A lone proline sits among the nonpolar side chains and acidic residues of this mostly helical site. The target is a type II toxin-antitoxin system RelE/ParE family toxin from Sphingomonadales, possibly a single domain of it, and the binder is a nanobody. Every structure here is modeled, and every verdict on binding is a prediction drawn from the models, with nothing measured.

Target sequence: MTKFRLTPEVDSDLEDIADYIIRDNPERALSFVDEVVAKFRVIGERPESFPLVEGLPWPLRSALHGNYRILFEIIDDLPHILRVIHGARDIDSLF

Starting nanobody: EVQLVESGGGLVQAGGSLRLSCVASGITDDLPRLAWYRQPPGNERDWVATILYWLKFYADSVKGRFTVSRDNAKNTLYLQMNSLEPEDTATYYCWDYGNKIWGQGTLVTVSS

This is the structural model for those sequences.
Amino acid sequence: MTKFRLTPEVDSDLEDIADYIIRDNPERALSFVDEVVAKFRVIGERPESFPLVEGLPWPLRSALHGNYRILFEIIDDLPHILRVIHGARDIDSLF
Amino acid sequence: EVQLVESGGGLVQAGGSLRLSCVASGITDDLPRLAWYRQPPGNERDWVATILYWLKFYADSVKGRFTVSRDNAKNTLYLQMNSLEPEDTATYYCWDYGNKIWGQGTLVTVSS
Repeated sequence: MTKFRLTPEVDSDLEDIADYIIRDNPERALSFVDEVVAKFRVIGERPESFPLVEGLPWPLRSALHGNYRILFEIIDDLPHILRVIHGARDIDSLF
Repeated sequence: EVQLVESGGGLVQAGGSLRLSCVASGITDDLPRLAWYRQPPGNERDWVATILYWLKFYADSVKGRFTVSRDNAKNTLYLQMNSLEPEDTATYYCWDYGNKIWGQGTLVTVSS
């Protein structure tokens, strides 16, 4: 039983990031995707161990992976992974 | 034991199409990480296309012309090559990142 859900935006986010990496370093793109998928599983097992994003009127959480943030919310005890974005990006502009 | 066997190479006119196959045996992973590389005559192997989980990626030189796909029931990776150019002439290899195994290669020659 999968302990998380992905939005279609995550597929696009991962495709864009990995496509950028794979042009210069295909093996790194492979390991990046593996690492991110592993992080999704950790979020699924312990979603409340990740901090809330400050300054938002609703409970968005983030998990760091390298220079990227994985944004998710918990709905009915199930994490819904919403975006994977570069860490410098303004979260408010995404929602 | 994992083995990869490529086939489908041959001689084709520029503008033509070929479909390459890579039949994998001994795969035990649920989500194998497979790629196509090619080695032009007198050059090093270059990455062409990769499947990672549900994601597909292509080198800029083949994007829009080549399509990678997989048939899990047949343990087969495909590369559909359209609008072939003489610069696509190479030996094409299948690579499994997980098991670190190359296939034997299949030669593609594109004549002008």

Numbering is sequential along each chain and follows no antibody scheme. At the start, the binder's CDR2 loop supplies much of the interface through L52, Y53, W54, L55 and F57, while framework W47 rests on the target's I22 and that proline, P26. Each round alters the best design so far, called the template.

## Round 1: Two tyrosines

What happens with Y53Q in CDR2 and Y97F in CDR3? Computed binding goes up, and both changes enter the template. Q53 stays against target V33 and V37, though this model lacks the tyrosine's hydrogen bond to D34. F97 keeps target L30 and adds E27. Since the changes arrive together, neither can take the credit alone.

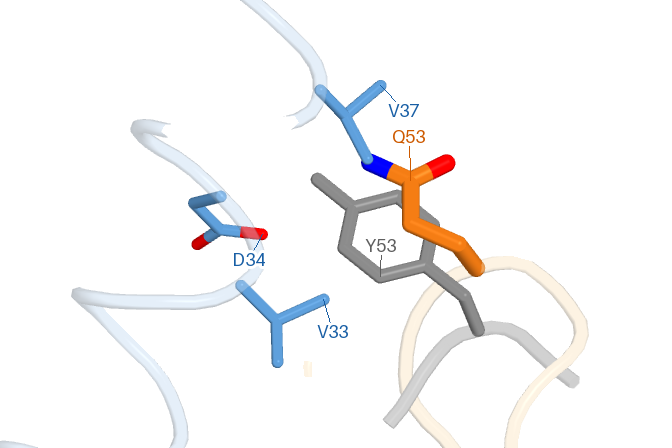
Y53Q with the old side chain in gray, the new one in orange, and target V33, D34 and V37 in blue. Each close-up shows one of several predicted models, with close polar atoms joined by dashes; the text follows the consensus of the predictions, so the two can differ.

## Round 2: Histidine at 97

How does F97H fare? Predicted affinity falls sharply. The phenylalanine lies against target E27 and L30, whereas the histidine variant cannot be placed with confidence. A smaller, more polar ring may be a poor cover for the leucine.

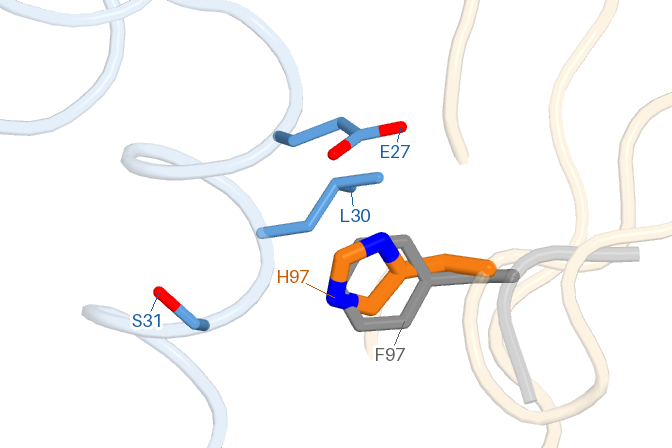
F97H beside target E27, L30 and S31.

## Round 3: Valine at 55

What does L55V do in CDR2? It comes out far behind in the prediction. L55 touches target D11, L14 and E15, and with valine no reliable pose emerges. One carbon shorter and branched nearer the backbone, valine may fail to fill the same space.

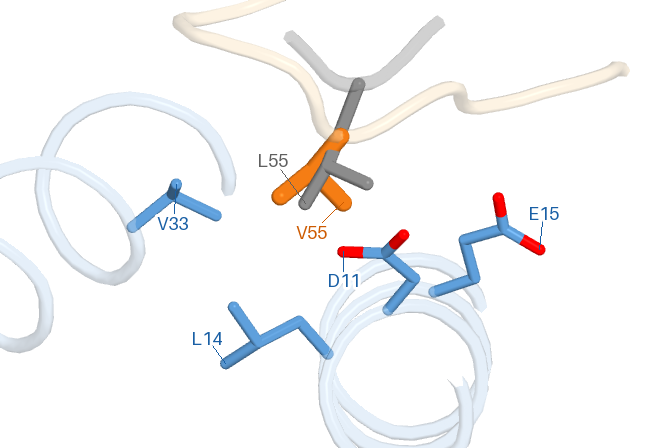
L55V with target D11, L14, E15 and V33.

## Round 4: Methionine at 50

What follows from T50M, also in CDR2? The design is predicted to bind better and becomes the template. Threonine has no steady contact with the target, but methionine reaches I22 and P26. Its long, flexible side chain probably covers nonpolar surface that threonine leaves open.

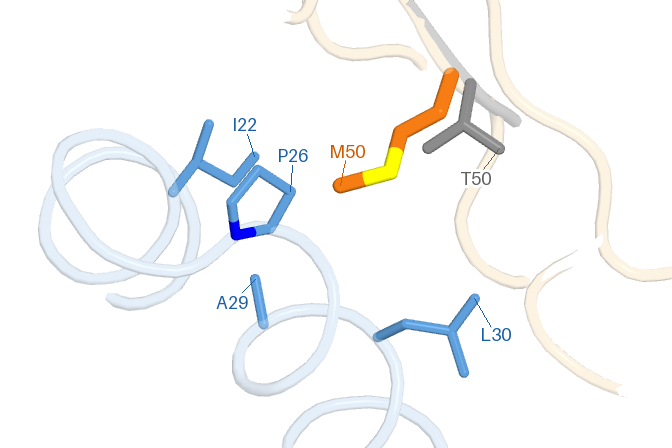
T50M near target I22, P26, A29 and L30.

## Round 5: Tyrosine at 52

How does the template respond to L52Y in CDR2? Computed binding drops steeply. L52 sits on a hydrophobic patch formed by target A29, L30 and V33, while the variant's placement is uncertain. A bulky ring with a hydroxyl may be too large or too polar here.

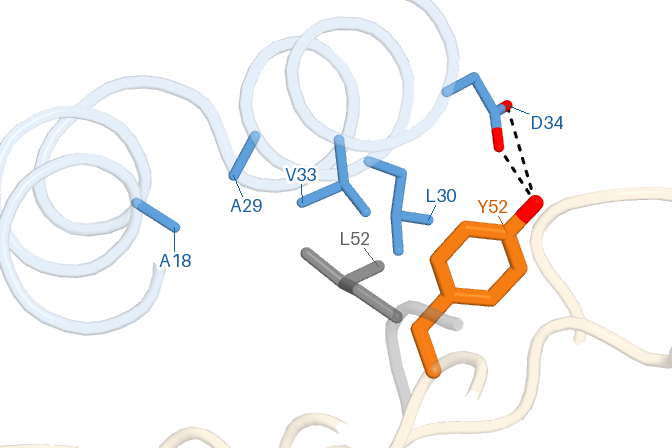
L52Y among target A18, A29, L30, V33 and D34.

## Round 6: Threonine at 52

And L52T, at the same position? It underperforms badly in silico. No dependable model shows what replaces leucine's contacts with target A29, L30 and V33. Excess bulk cannot be the trouble, so the cost of burying a hydroxyl is a plausible cause.

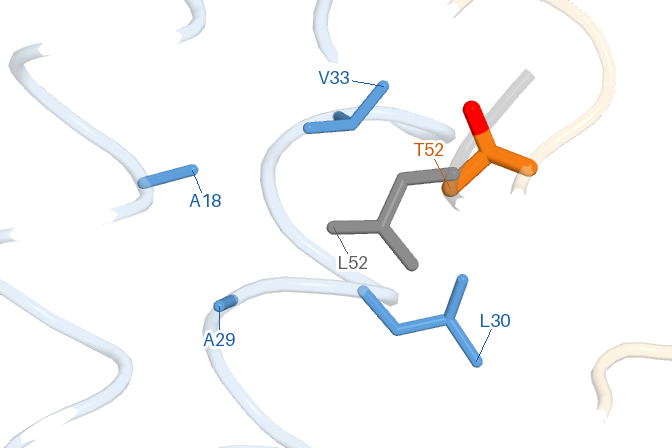
L52T with target A18, A29, L30 and V33.

## Round 7: Aromatics at 33 and 52

What comes of pairing R33Y in CDR1 with L52F? The pair is predicted to bind far worse. In the template, R33 touches target L30 and forms a salt bridge with D34, next to the patch under L52. The variant has no trustworthy pose. Losing the charge or crowding the patch could each be responsible.

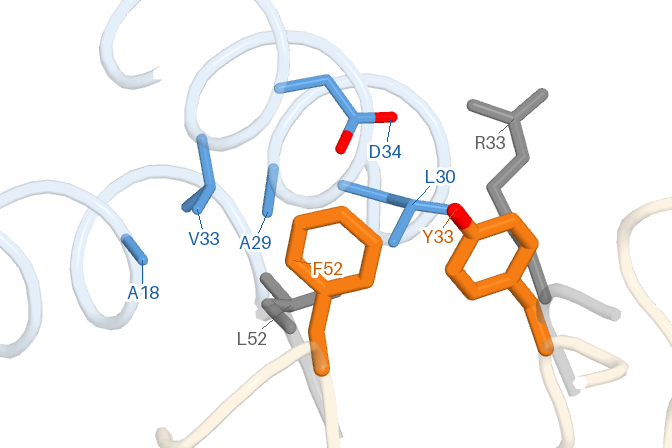
R33Y and L52F near target A29, L30, V33 and D34.

## Round 8: Positions 55 and 57

Where do L55T and F57L, both in CDR2, leave the design? It lands far behind in the prediction, with its position on the target unresolved. The template's L55 and F57 run along one target helix, the first over D11, L14 and E15, the second over E15, A18, D19 and I22. Shrinking both probably uncovers much of that strip.

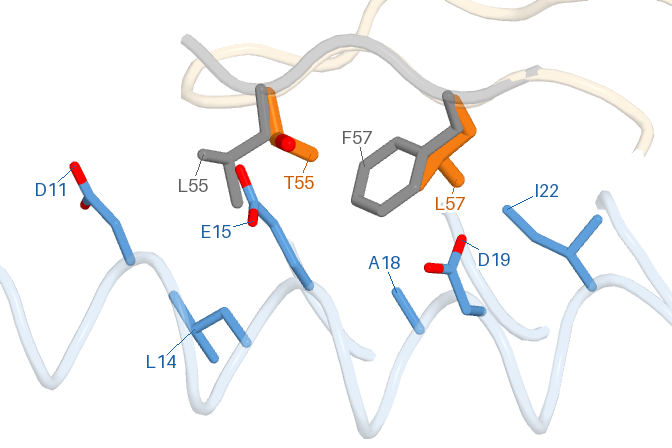
L55T and F57L, laid onto the earlier design's pose, with target D11, L14, E15, A18, D19 and I22.

## Round 9: Serine at 55

What is the effect of L55S? Predicted affinity falls a long way, and no convincing pose remains. Small, polar serine is unlikely to replace leucine's hydrophobic contact with target L14 and the carbon stems of D11 and E15.

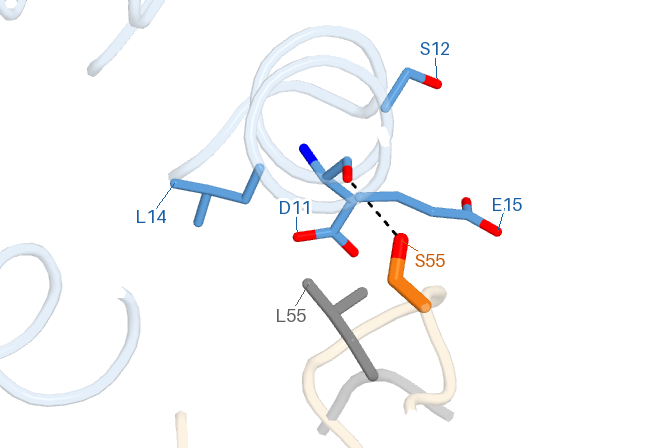
L55S beside target D11, S12, L14 and E15.

## Round 10: Positions 53 and 57

How do Q53L and F57V work together? Computed binding goes down. L53 keeps target V33 and V37 but cannot make the hydrogen bond to D34 that Q53 shows in the current template. V57 holds on to target I22 and gives up E15, A18 and D19. Either loss could explain the decline.

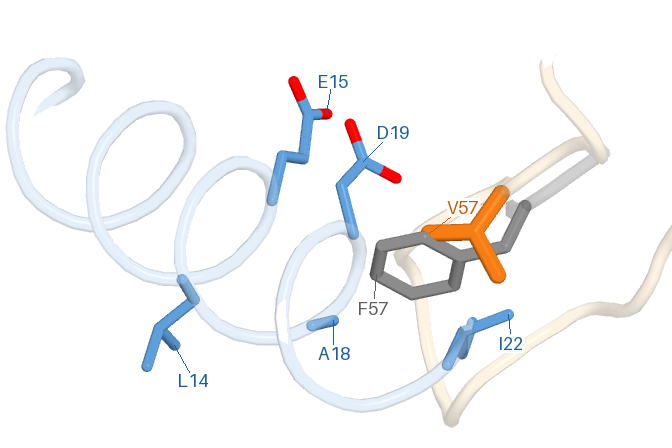
F57V with target E15, A18, D19 and I22.

## Round 11: Positions 57 and 100

What about F57Y along with K100T in CDR3? This variant greatly underperforms in silico and cannot be reliably positioned. Threonine removes the charge behind K100's salt bridge to target E27, and tyrosine adds a hydroxyl to the ring that lies over target A18 and I22. Their effects cannot be separated.

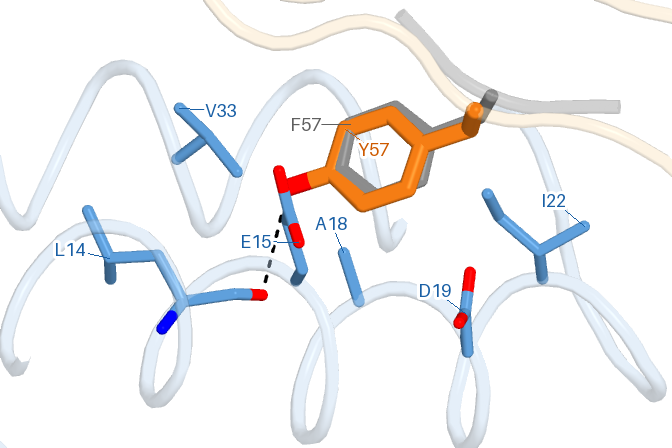
F57Y near target L14, E15, A18, D19 and I22.

## Round 12: Isoleucine at 55

How does L55I, a swap between isomers, turn out? It is predicted to bind much worse. Leucine's fit against target D11, L14 and E15 gives way to an uncertain pose. With size and hydrophobicity nearly unchanged, shape is the likely issue: isoleucine, like valine and threonine, branches next to the backbone.

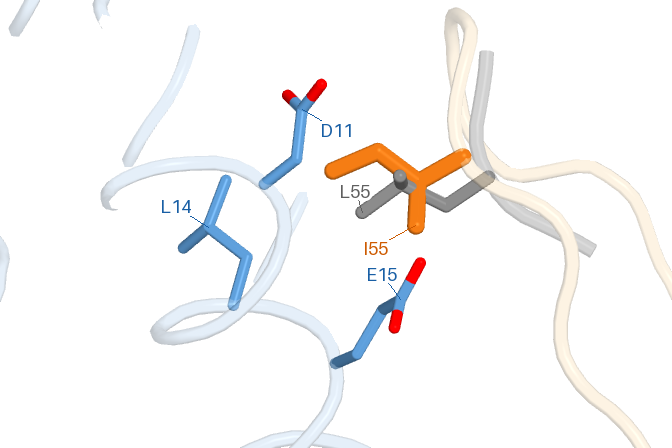
L55I alongside target D11, L14 and E15.

## Round 13: Leucine at 50

What does M50L bring? It comes out behind in the prediction. Methionine touches target I22 and P26, but leucine meets only I22. Together with the threonine of the starting design, this suggests that reach matters at this position.

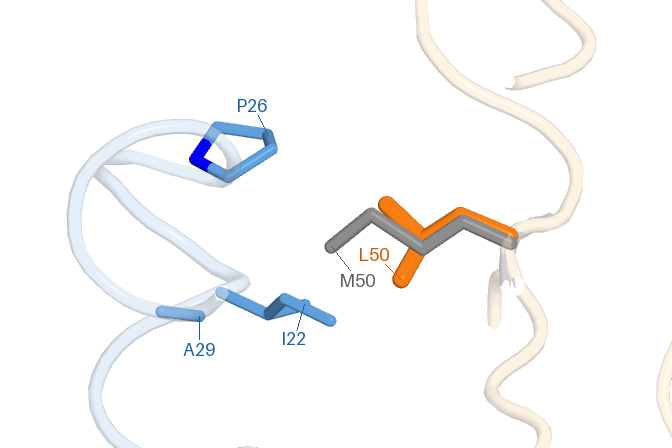
M50L with target I22, P26 and A29.

## Round 14: Tryptophan at 57

How does F57W compare with the template? Computed binding is far lower. Phenylalanine lies along target E15, A18, D19 and I22, whereas the tryptophan variant finds no clear placement. The double ring may be too large to sit the same way.

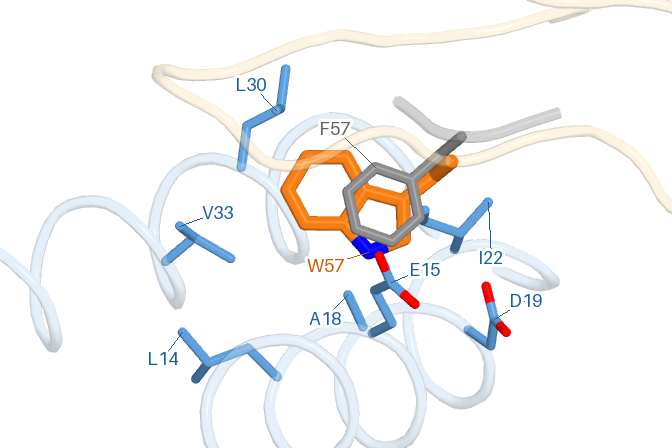
F57W among target E15, A18, D19, I22, L30 and V33.

## Round 15: Positions 33 and 57

What if R33M accompanies F57W? Predicted affinity falls far below the template's, and the binder shifts on the target. M33 touches target L30, V33 and D34 but makes no salt bridge. W57 keeps target A18 and trades E15, D19 and I22 for A29, L30 and V33. The binder's M50 slides from I22 and P26 to L30, and its L52 loses A29. The new contacts apparently do not repay the old.

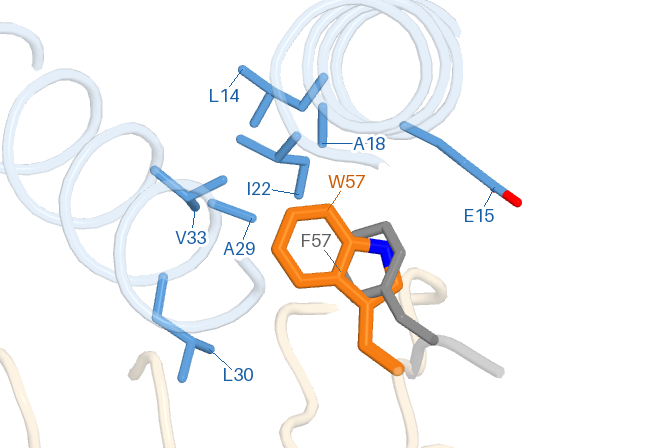
F57W with target A18, I22, A29, L30 and V33.

## Round 16: Valine at 52

What happens with L52V? Predicted affinity rises sharply, and the change joins the template. V52 keeps target L30 and V33 and lets go of A29, while the binder's F57 loses D19. These contacts do not explain the gain. Valine may simply fit with less strain, and its contrast with similarly shaped threonine suggests that the position must stay nonpolar.

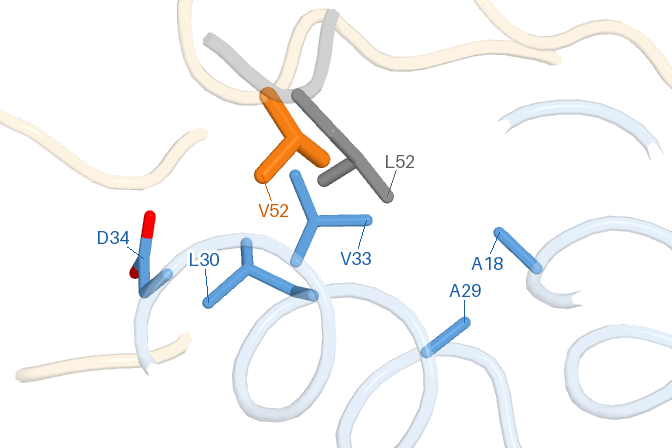
L52V beside target A18, A29, L30, V33 and D34.

## Round 17: Isoleucine at 53

Where does Q53I lead? Computed binding goes down by a wide margin. Glutamine touches target V33 and V37 and hydrogen bonds to D34, while isoleucine retains only V37. This spot seems to suit a flexible stem with a polar tip.

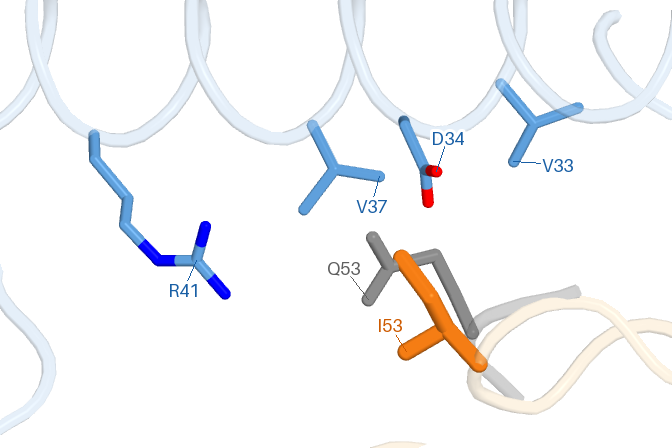
Q53I with target V33, D34, V37 and R41.

## The resulting design

The best design is the template from round 16, carrying T50M, L52V, Y53Q and Y97F. It is predicted to bind far better than the starting nanobody, and its interface is modeled with confidence.

Final sequence: EVQLVESGGGLVQAGGSLRLSCVASGITDDLPRLAWYRQPPGNERDWVAMIVQWLKFYADSVKGRFTVSRDNAKNTLYLQMNSLEPEDTATYYCWDFGNKIWGQGTLVTVSS

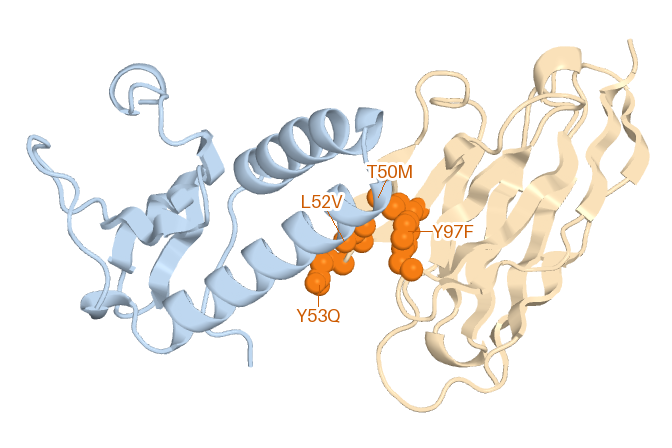
The whole final complex, with the target in pale blue, the binder in pale orange, and side chains that differ from the start as orange spheres.

## What does this target want from a binder?

The predictions favor a closely fitted, largely hydrophobic CDR2. Position 50 does best with a long side chain, methionine, spanning target I22, P26 and L30. Position 52 prefers compact, nonpolar valine on L30 and V33. Glutamine at 53 combines contact with V33 and V37 with a hydrogen bond to D34. Leucine at 55 and phenylalanine at 57 cover the target helix from D11 to I22, and every variant replacing either is predicted to bind worse.

Around this core, the binder's F97 covers target P26, E27 and L30, its R33 touches L30, and its K100 pairs with E27, though R33 and K100 are never changed alone. The binder's W47 on I22 and P26, W54 on L6, V37 and D11, and K63 paired with D19 are modeled contacts that no round tests.

The predictions argue against rings or hydroxyls at 52, shorter or beta-branched residues at 55, tryptophan at 57, isoleucine at 53, histidine at 97 and a shorter reach at 50. Hydrophobicity alone appears insufficient here, since residues as alike as leucine, isoleucine and valine give very different computed binding.